# Fitting a nanobody to a bacterial response regulator

A surface that mixes charged and oily side chains poses a chemical problem: a binder must cover the hydrophobic patches while giving each polar group it buries a substitute for water. Our target, a bacterial DNA-binding response regulator, presents such a surface to a nanobody.

Target sequence: MEKQEESRLLTVLSDRELEVLRQVALGFTSREISEKLALSPKTVDTYRQRAMEKLGLSHRSDLIRFALRAGLLENDA

Starting nanobody: QVQLQESGGGLVQAGGSLRLSCAASGSISSIIDMGWYRQAPGKQREFVAISDDRELVYAGSVKGRFTISRDNAKNTVYLQMNSLEPEDTAVYYCNVEVNDEEYWGQGTQVTVSA

Structure prediction before any mutation:
């Protein structure tokens, strides 16, 4: 149930919001993300904030837990 | 502002243990979370563990071997690393969130020899 709900919640994000959220969960700063995605740091912060609001997350630890459960990190084989 | 002092890294043989410490100091009003990331040569940075007021979260690759803990009175986070493997070789970075700002340590090298 929780995996299905988390997968369904990913559909409320735009492609940009999802990619920014993934990079935040991997531990990249807004500057690093802006360079990786060719966005300004302010734009990255906007996408981060929108994604967190859409998912109902308030803390970075909640985001990391969500990302792990949703399979966004792909590094925990 | 906020300064992070990392310690505890070094060289260890496979199967060994190390304990990393990261102490935050400076103009600290409240710490939201503290955690650890690592980056091996030629690889992307990866999440290791994070602690907030409610829960601890571990990457799957370290769960069961690493333990994160916090001493809130000292604004210090620890990472106890047991059963180390050569694949754990990386620069380990302390990361904290204070007042919606993120701070990073300069990193400490952990090298696990076969």
């Amino acid at each position: 149930m929780e995996k299905q709900e988390e997968s369904r919640l990913l559909t409320v994000l735009s492609d940009r919001e999802l990619e920014v959220l993934r990079q935040v969960a991997l531990g990249f700063t807004s500057r690093e993300i802006s360079e990786k995605l060719a966005l300004s740091p302010k734009t990255v912060d906007t996408y981060r904030q929108r994604a967190m609001e859409k998912l109902g997350l308030s803390h970075r630890s909640d985001l990391i837990r969500f990302a792990l459960r949703a399979g966004l990190l792909e590094n925990d084989a | 502002q906020v300064q992070l002092q990392e310690s505890g890294g070094g060289l260890v043989q496979a199967g060994g243990s190390l304990r990393l410490s990261c102490a935050a100091s400076g103009s600290i009003s409240s710490i939201i979370d503290m955690g650890w990331y690592r980056q091996a040569p030629g690889k992307q940075r990866e999440f290791v563990a994070i602690s907030d007021d409610r829960e601890l979260v571990y990457a799957g690759s370290v769960k069961g071997r690493f333990t994160i803990s916090r001493d809130n009175a000292k604004n210090t986070v620890y990472l106890q690393m047991n059963s180390l493997e050569p694949e754990d070789t990386a620069v380990y970075y302390c990361n904290v969130e204070v007042n919606d700002e993120e701070y990073w340590g300069q990193g400490t090298q952990v090298t696990v020899s076969a």

All structures and outcomes here come from computation, not from binding measurements. Numbering runs sequentially along each chain rather than following an antibody scheme. Substitutions are always in the nanobody, whose binding loops are CDR1, CDR2 and CDR3. Each variant is built on and compared with the running best, and only gains carry forward.

## 1. E97M

E97M, in CDR3, is a predicted loss. It trades a carboxylate for a flexible hydrophobic chain, but neither design can be placed reliably on the target, so contacts offer no explanation.

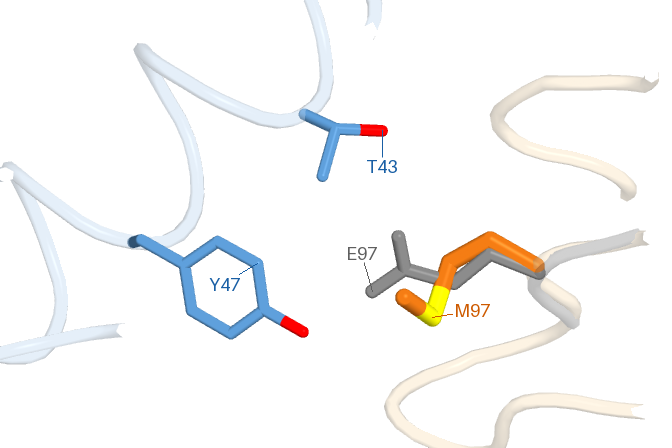
E97M near target T43 and Y47, with the old binder overlaid on the new pose, the old side chain gray, the new one orange and target residues blue. The close-ups each come from a single predicted structure, whose polar contacts are dashed; some don't hold up in repeat predictions, and the text doesn't count them.

## 2. E55F, L56K and N95D

Combining E55F and L56K in CDR2 with N95D in CDR3 leaves the prediction about level. Charge changes at all three positions, yet the nanobody's placement remains uncertain.

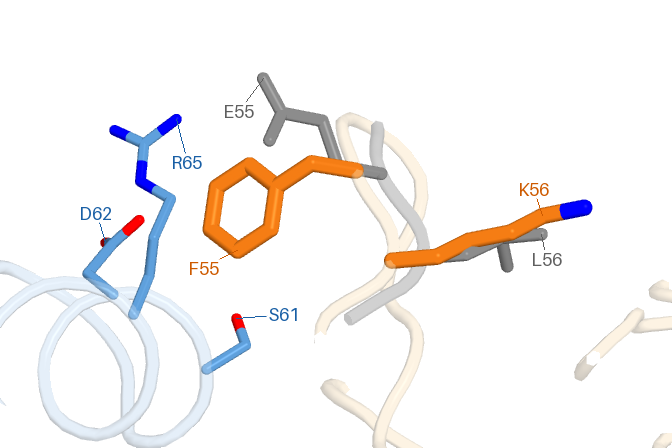
E55F and L56K beside target S61, D62 and R65.

## 3. E55Q

E55Q, in CDR2, brings a large predicted gain and becomes the running best. The nanobody now takes a defined position, with Q55 packing against target S61 and hydrogen-bonding to S61, D62 and R65 on a helix. Glutamine keeps glutamate's reach but is neutral and can donate hydrogen bonds, which probably suits the acidic D62 better.

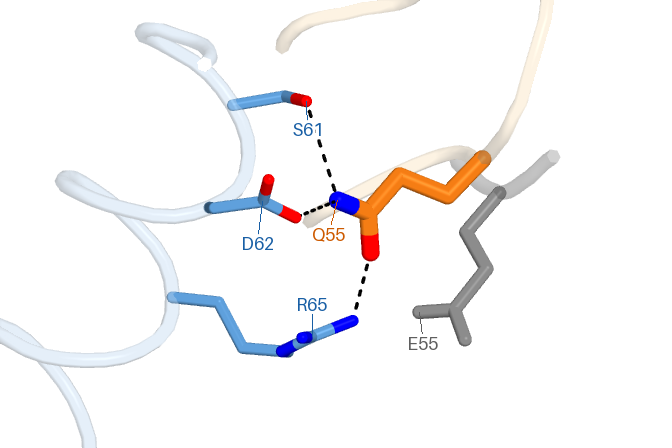
E55Q with target S61, D62 and R65.

## 4. I32S

I32S, in CDR1, is computed to be roughly neutral. Neither the hydrophobic isoleucine nor the small, polar serine keeps a consistent hold on the target.

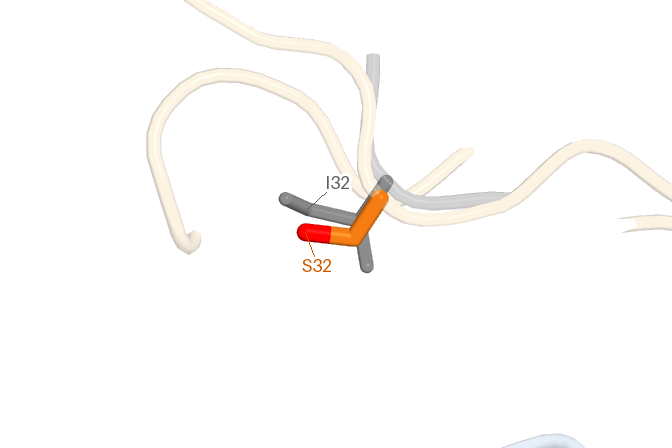
I32S, with no target residue near enough to draw.

## 5. Q55M

Q55M is computed to be unfavorable. Methionine rests against target S61 and R65 but gives up glutamine's hydrogen bonds to S61, D62 and R65. Packing alone apparently cannot replace them.

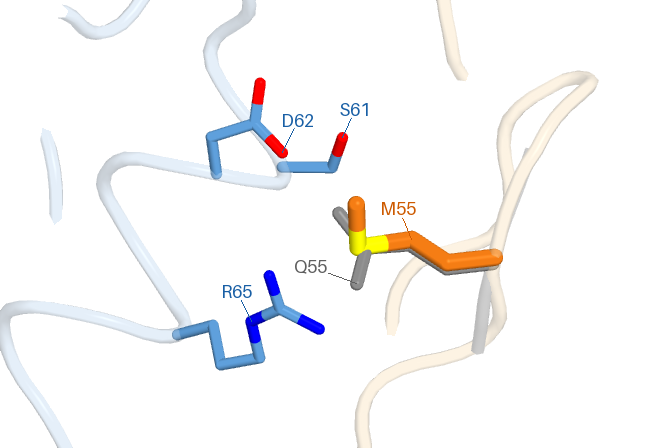
Q55M beside target S61, D62 and R65.

## 6. V57R

V57R, in CDR2, produces a large predicted loss. Valine lies against target R65; arginine does too, but brings a positive charge that probably repels it. The nanobody shifts, gaining a salt bridge from E102 to target R60 while losing hydrogen bonds from Y37 to the target's A25 backbone and from Q55 to target S61.

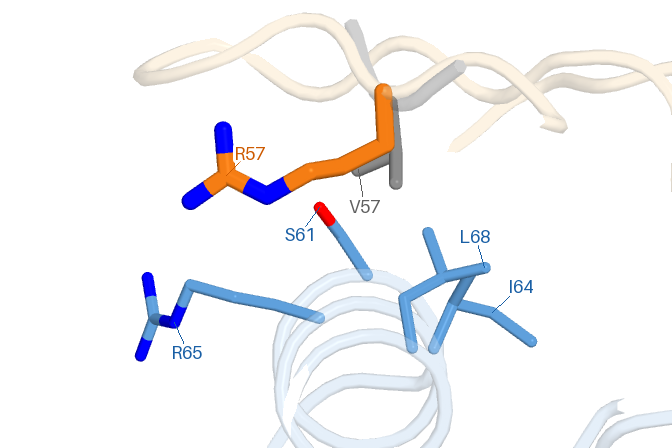
V57R among target S61, I64, R65 and L68.

## 7. D52P

The CDR2 substitution D52P is a predicted loss. Aspartate hydrogen-bonds to target S61, whereas proline only touches it and may constrain the loop. As the nanobody moves, its D33 exchanges a salt bridge with target R60 for backbone hydrogen bonds, and its F47 leaves target L68.

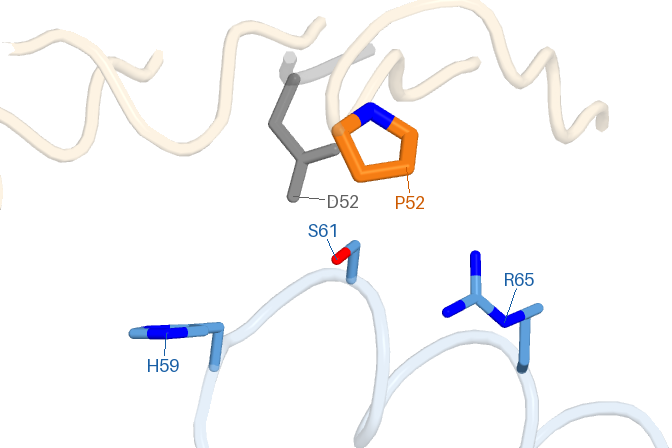
D52P with target H59, S61 and R65.

## 8. R54Y

R54Y, also in CDR2, makes little predicted difference. Tyrosine preserves arginine's packing against target H59 but drops its salt bridge to target D62, suggesting that this charge pair is dispensable.

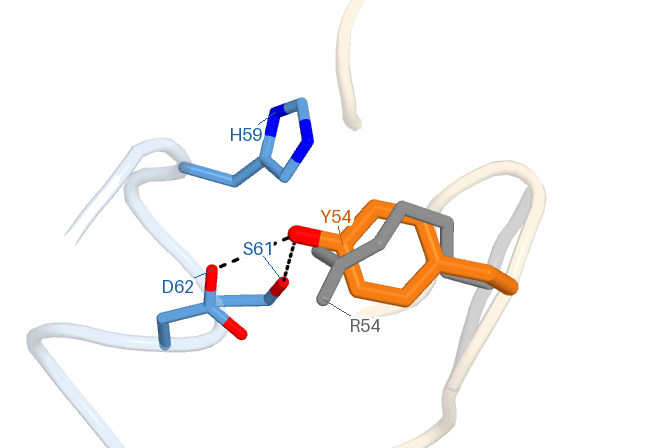
R54Y near target H59, S61 and D62.

## 9. I32S, D100Y and E102D

Together, I32S in CDR1 and D100Y and E102D in CDR3 give a predicted gain, and all three join the running best. Positions 32 and 100 previously had no stable partners. Now S32 hydrogen-bonds to target H59, while the Y100 ring lies against the target loop at S58 and H59. The shorter D102 leaves target T29 but forms salt bridges with both R48 and R60, where glutamate paired only with R48.

Nearby, the nanobody's D33 trades its salt bridge with target R60 for hydrogen bonds to R60 and S61. I32S alone was neutral, so the CDR3 changes probably matter, but no single substitution can take the credit.

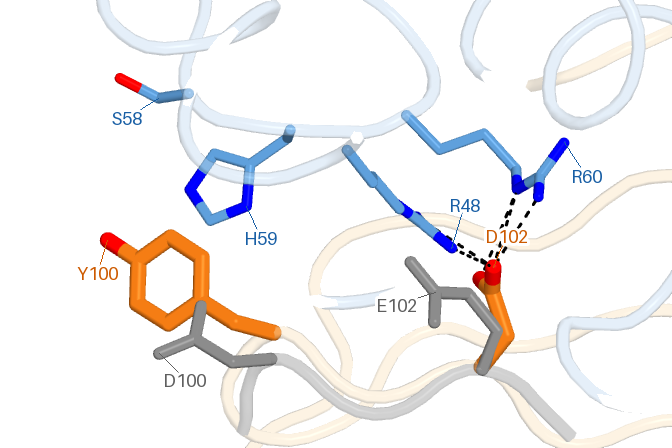
E102D and D100Y with target R48, S58, H59 and R60, the old binder overlaid on the new pose.

## 10. Q55M

On this new background, Q55M is computed to be about neutral. Q55 now only grazes target R65, and methionine packs against S61 and R65. Unlike in variant 5, there are no hydrogen bonds to forfeit, which may explain the tolerance.

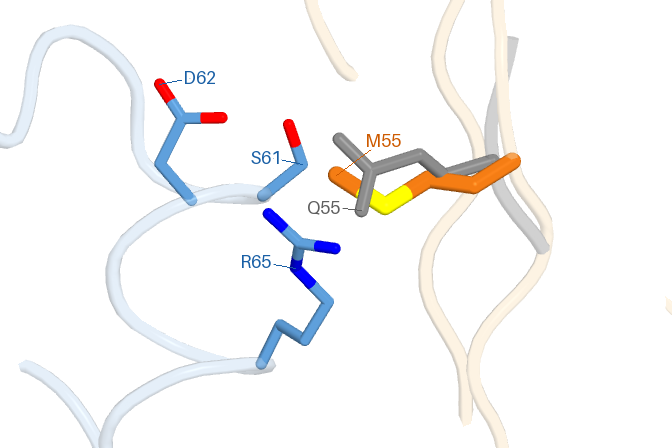
Q55M with target S61, D62 and R65.

## 11. D33S, I50W and D102E

D33S in CDR1, I50W in CDR2 and D102E in CDR3 add up to a large predicted loss, leaving no dependable placement. Previously, D33 hydrogen-bonded to target R60 and S61, I50 nestled against R60, S61 and I64, and D102 paired with R48 and R60. Tryptophan may be too bulky for isoleucine's niche, though the effects cannot be separated.

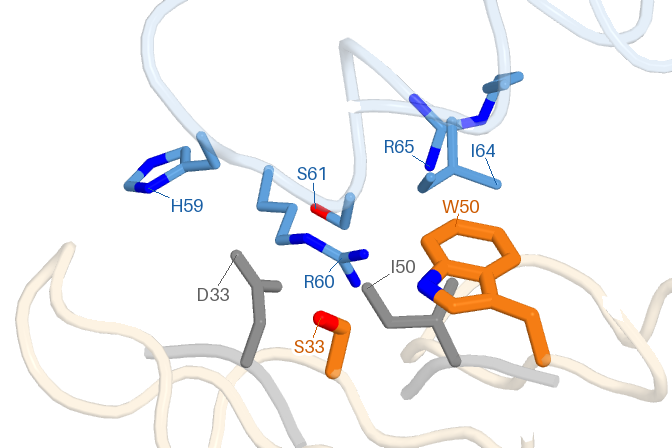
I50W and D33S among target H59, R60, S61, I64 and R65.

## 12. D33N

D33N is computed to be favorable and enters the running best. Asparagine stays against target S61 but lacks aspartate's hydrogen bonds to that side chain and to the R60 and S61 backbone. The contacts therefore do not explain the gain; possibly a neutral amide of the same size costs less to remove from water.

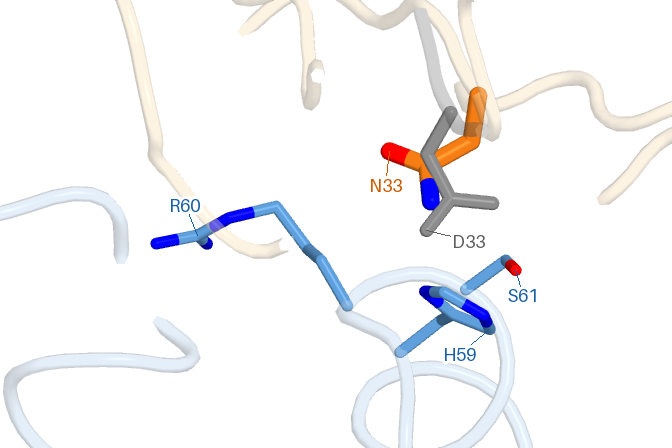
D33N beside target H59, R60 and S61.

## 13. S32H, Y100N and D102T

S32H, Y100N and D102T together cause a large predicted loss. Position 32 lets go of target H59, and position 100 loses both S58 and H59. The uncharged T102 touches target T29 but cannot keep the salt bridges to R48 and R60. Any of these losses could contribute, and new contacts elsewhere apparently do not compensate.

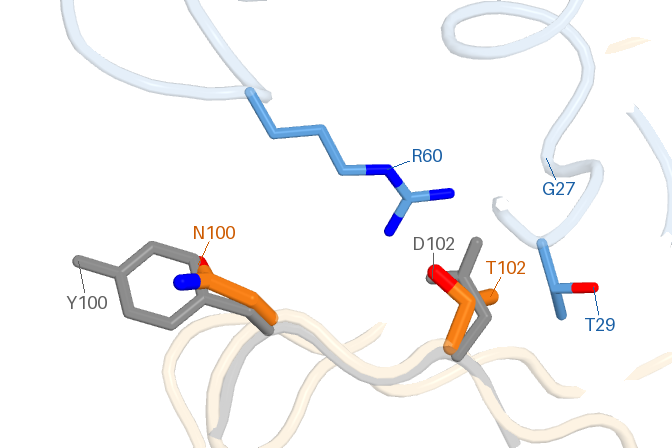
D102T and Y100N with target G27, T29 and R60, the old binder overlaid on the new pose.

## 14. Q55M

With N33 in place, Q55M again leaves the prediction essentially unchanged. Glutamine's glancing contact with target R65 becomes methionine packing, to no evident benefit, so Q55 stays.

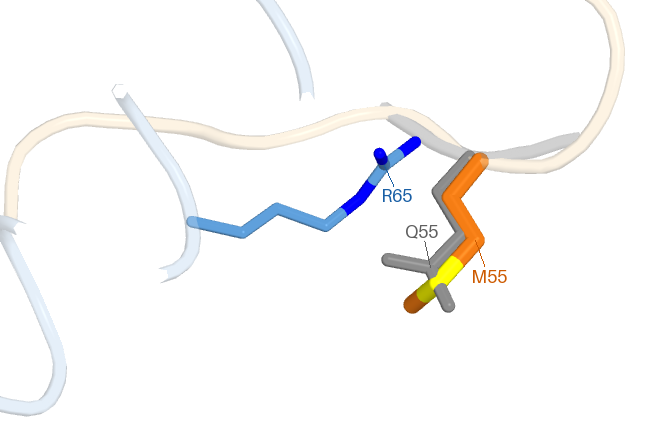
Q55M next to target R65.

## 15. I50A

I50A is computed to be strongly unfavorable. Isoleucine fits against target R60, S61 and I64, whereas the alanine variant has no well-defined position on the target. A lone methyl group probably leaves too little hydrophobic surface to seat CDR2 on this helix.

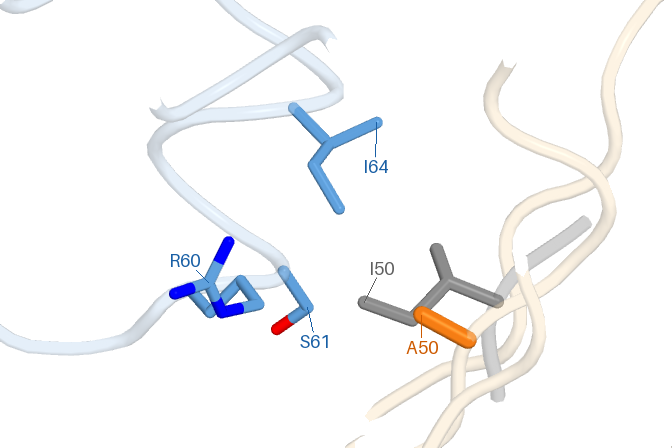
I50A with target R60, S61 and I64.

## 16. D52E, V57Y and Y58N

The CDR2 trio D52E, V57Y and Y58N yields a large predicted loss, and the docking becomes uncertain. Before the change, D52 hydrogen-bonds to target S61 and forms a salt bridge with R65, despite sitting near the acidic D62. V57 also leans on target R65, while Y58 merely brushes target L68. Larger side chains at 52 and 57 may crowd the helix, but neither is tested alone.

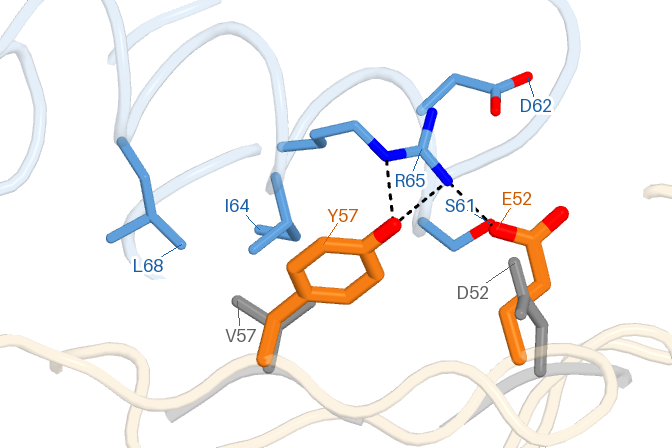
D52E and V57Y among target S61, D62, I64, R65 and L68.

## 17. N33A

N33A results in a large predicted loss. Alanine no longer holds target S61, and the effects spread: the nanobody's S32 and E97 lose contacts with target H59, and D52 loses its salt bridge to target R65. Although R54 and Q55 pick up contacts with target D62, asparagine seems to help align the surrounding loops.

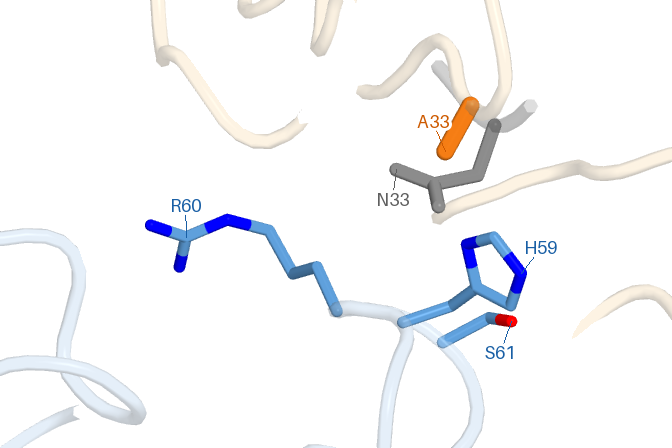
N33A near target H59, R60 and S61.

## 18. N33T, I50H and Y100H

N33T, I50H and Y100H are computed to be highly unfavorable together, with no trustworthy arrangement of the complex. All three original residues pack along the target between S58 and I64. A polar ring at position 50 is a plausible problem, though the other substitutions may share the blame.

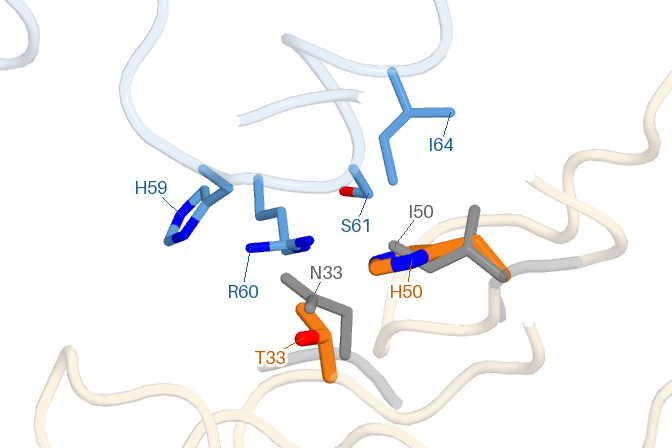
I50H and N33T with target H59, R60, S61 and I64.

## 19. N33Q

N33Q is a large predicted loss. Glutamine retains the packing against target S61 and even adds a hydrogen bond to its backbone. However, the nanobody shifts, and its S32, Q44 and R45 lose packing against target H59, L26 and G27, respectively. The extra methylene appears to buy a local bond at the expense of the wider fit.

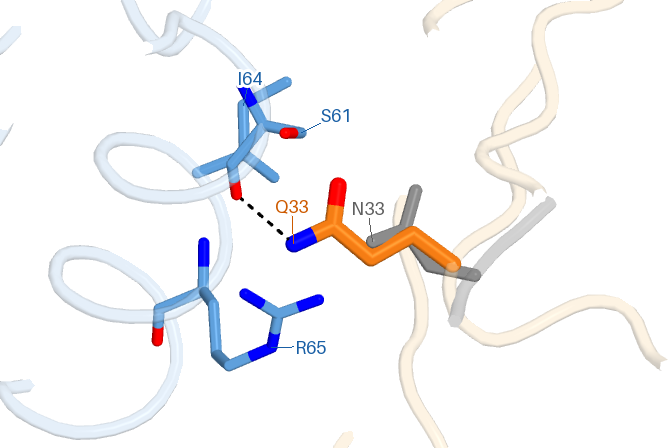
N33Q with target S61, I64 and R65, the old binder overlaid on the new pose.

## What this target wants

The overall best is variant 12, which carries I32S, D33N, E55Q, D100Y and E102D and represents a large predicted gain over the start.

Final nanobody: QVQLQESGGGLVQAGGSLRLSCAASGSISSISNMGWYRQAPGKQREFVAISDDRQLVYAGSVKGRFTISRDNAKNTVYLQMNSLEPEDTAVYYCNVEVNYEDYWGQGTQVTVSA

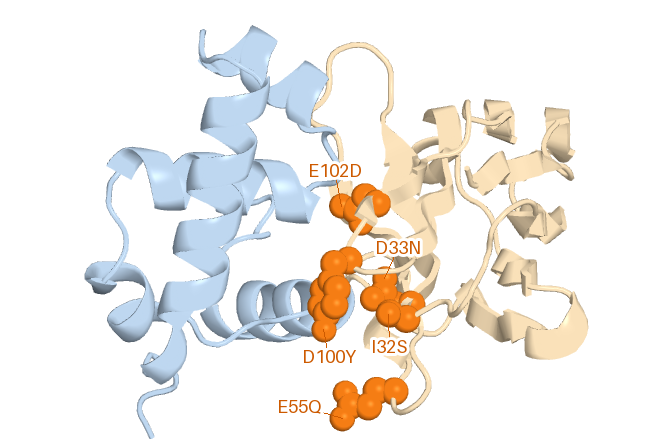
The final complex, with the target pale blue, the binder pale orange and side chains that differ from the start as orange spheres.

Along the target helix from R60 to R65, the predictions favor closely sized binder residues: hydrophobic I50, compact V57, a short acid at 52 and a short neutral amide at 33. Position 55 favors glutamine over the starting glutamate, with methionine comparable only once glutamine's hydrogen bonds are gone.

The favored design also surrounds target H59 with S32, E97 and aromatic Y100, and offers acidic D102 to target R48 and R60, although the support for 32, 100 and 102 comes from combined substitutions. Outside the CDRs, the nanobody's Y37, Q44, R45 and W104 cover target L26 through T29, while F47 meets target I64 and L73.

The predictions argue against shrinking I50, shortening or lengthening N33, placing proline at 52, or putting a positive charge at 57 beside target R65. Above all, they favor side chains that preserve the fit of the whole interface, even over those that add a local hydrogen bond.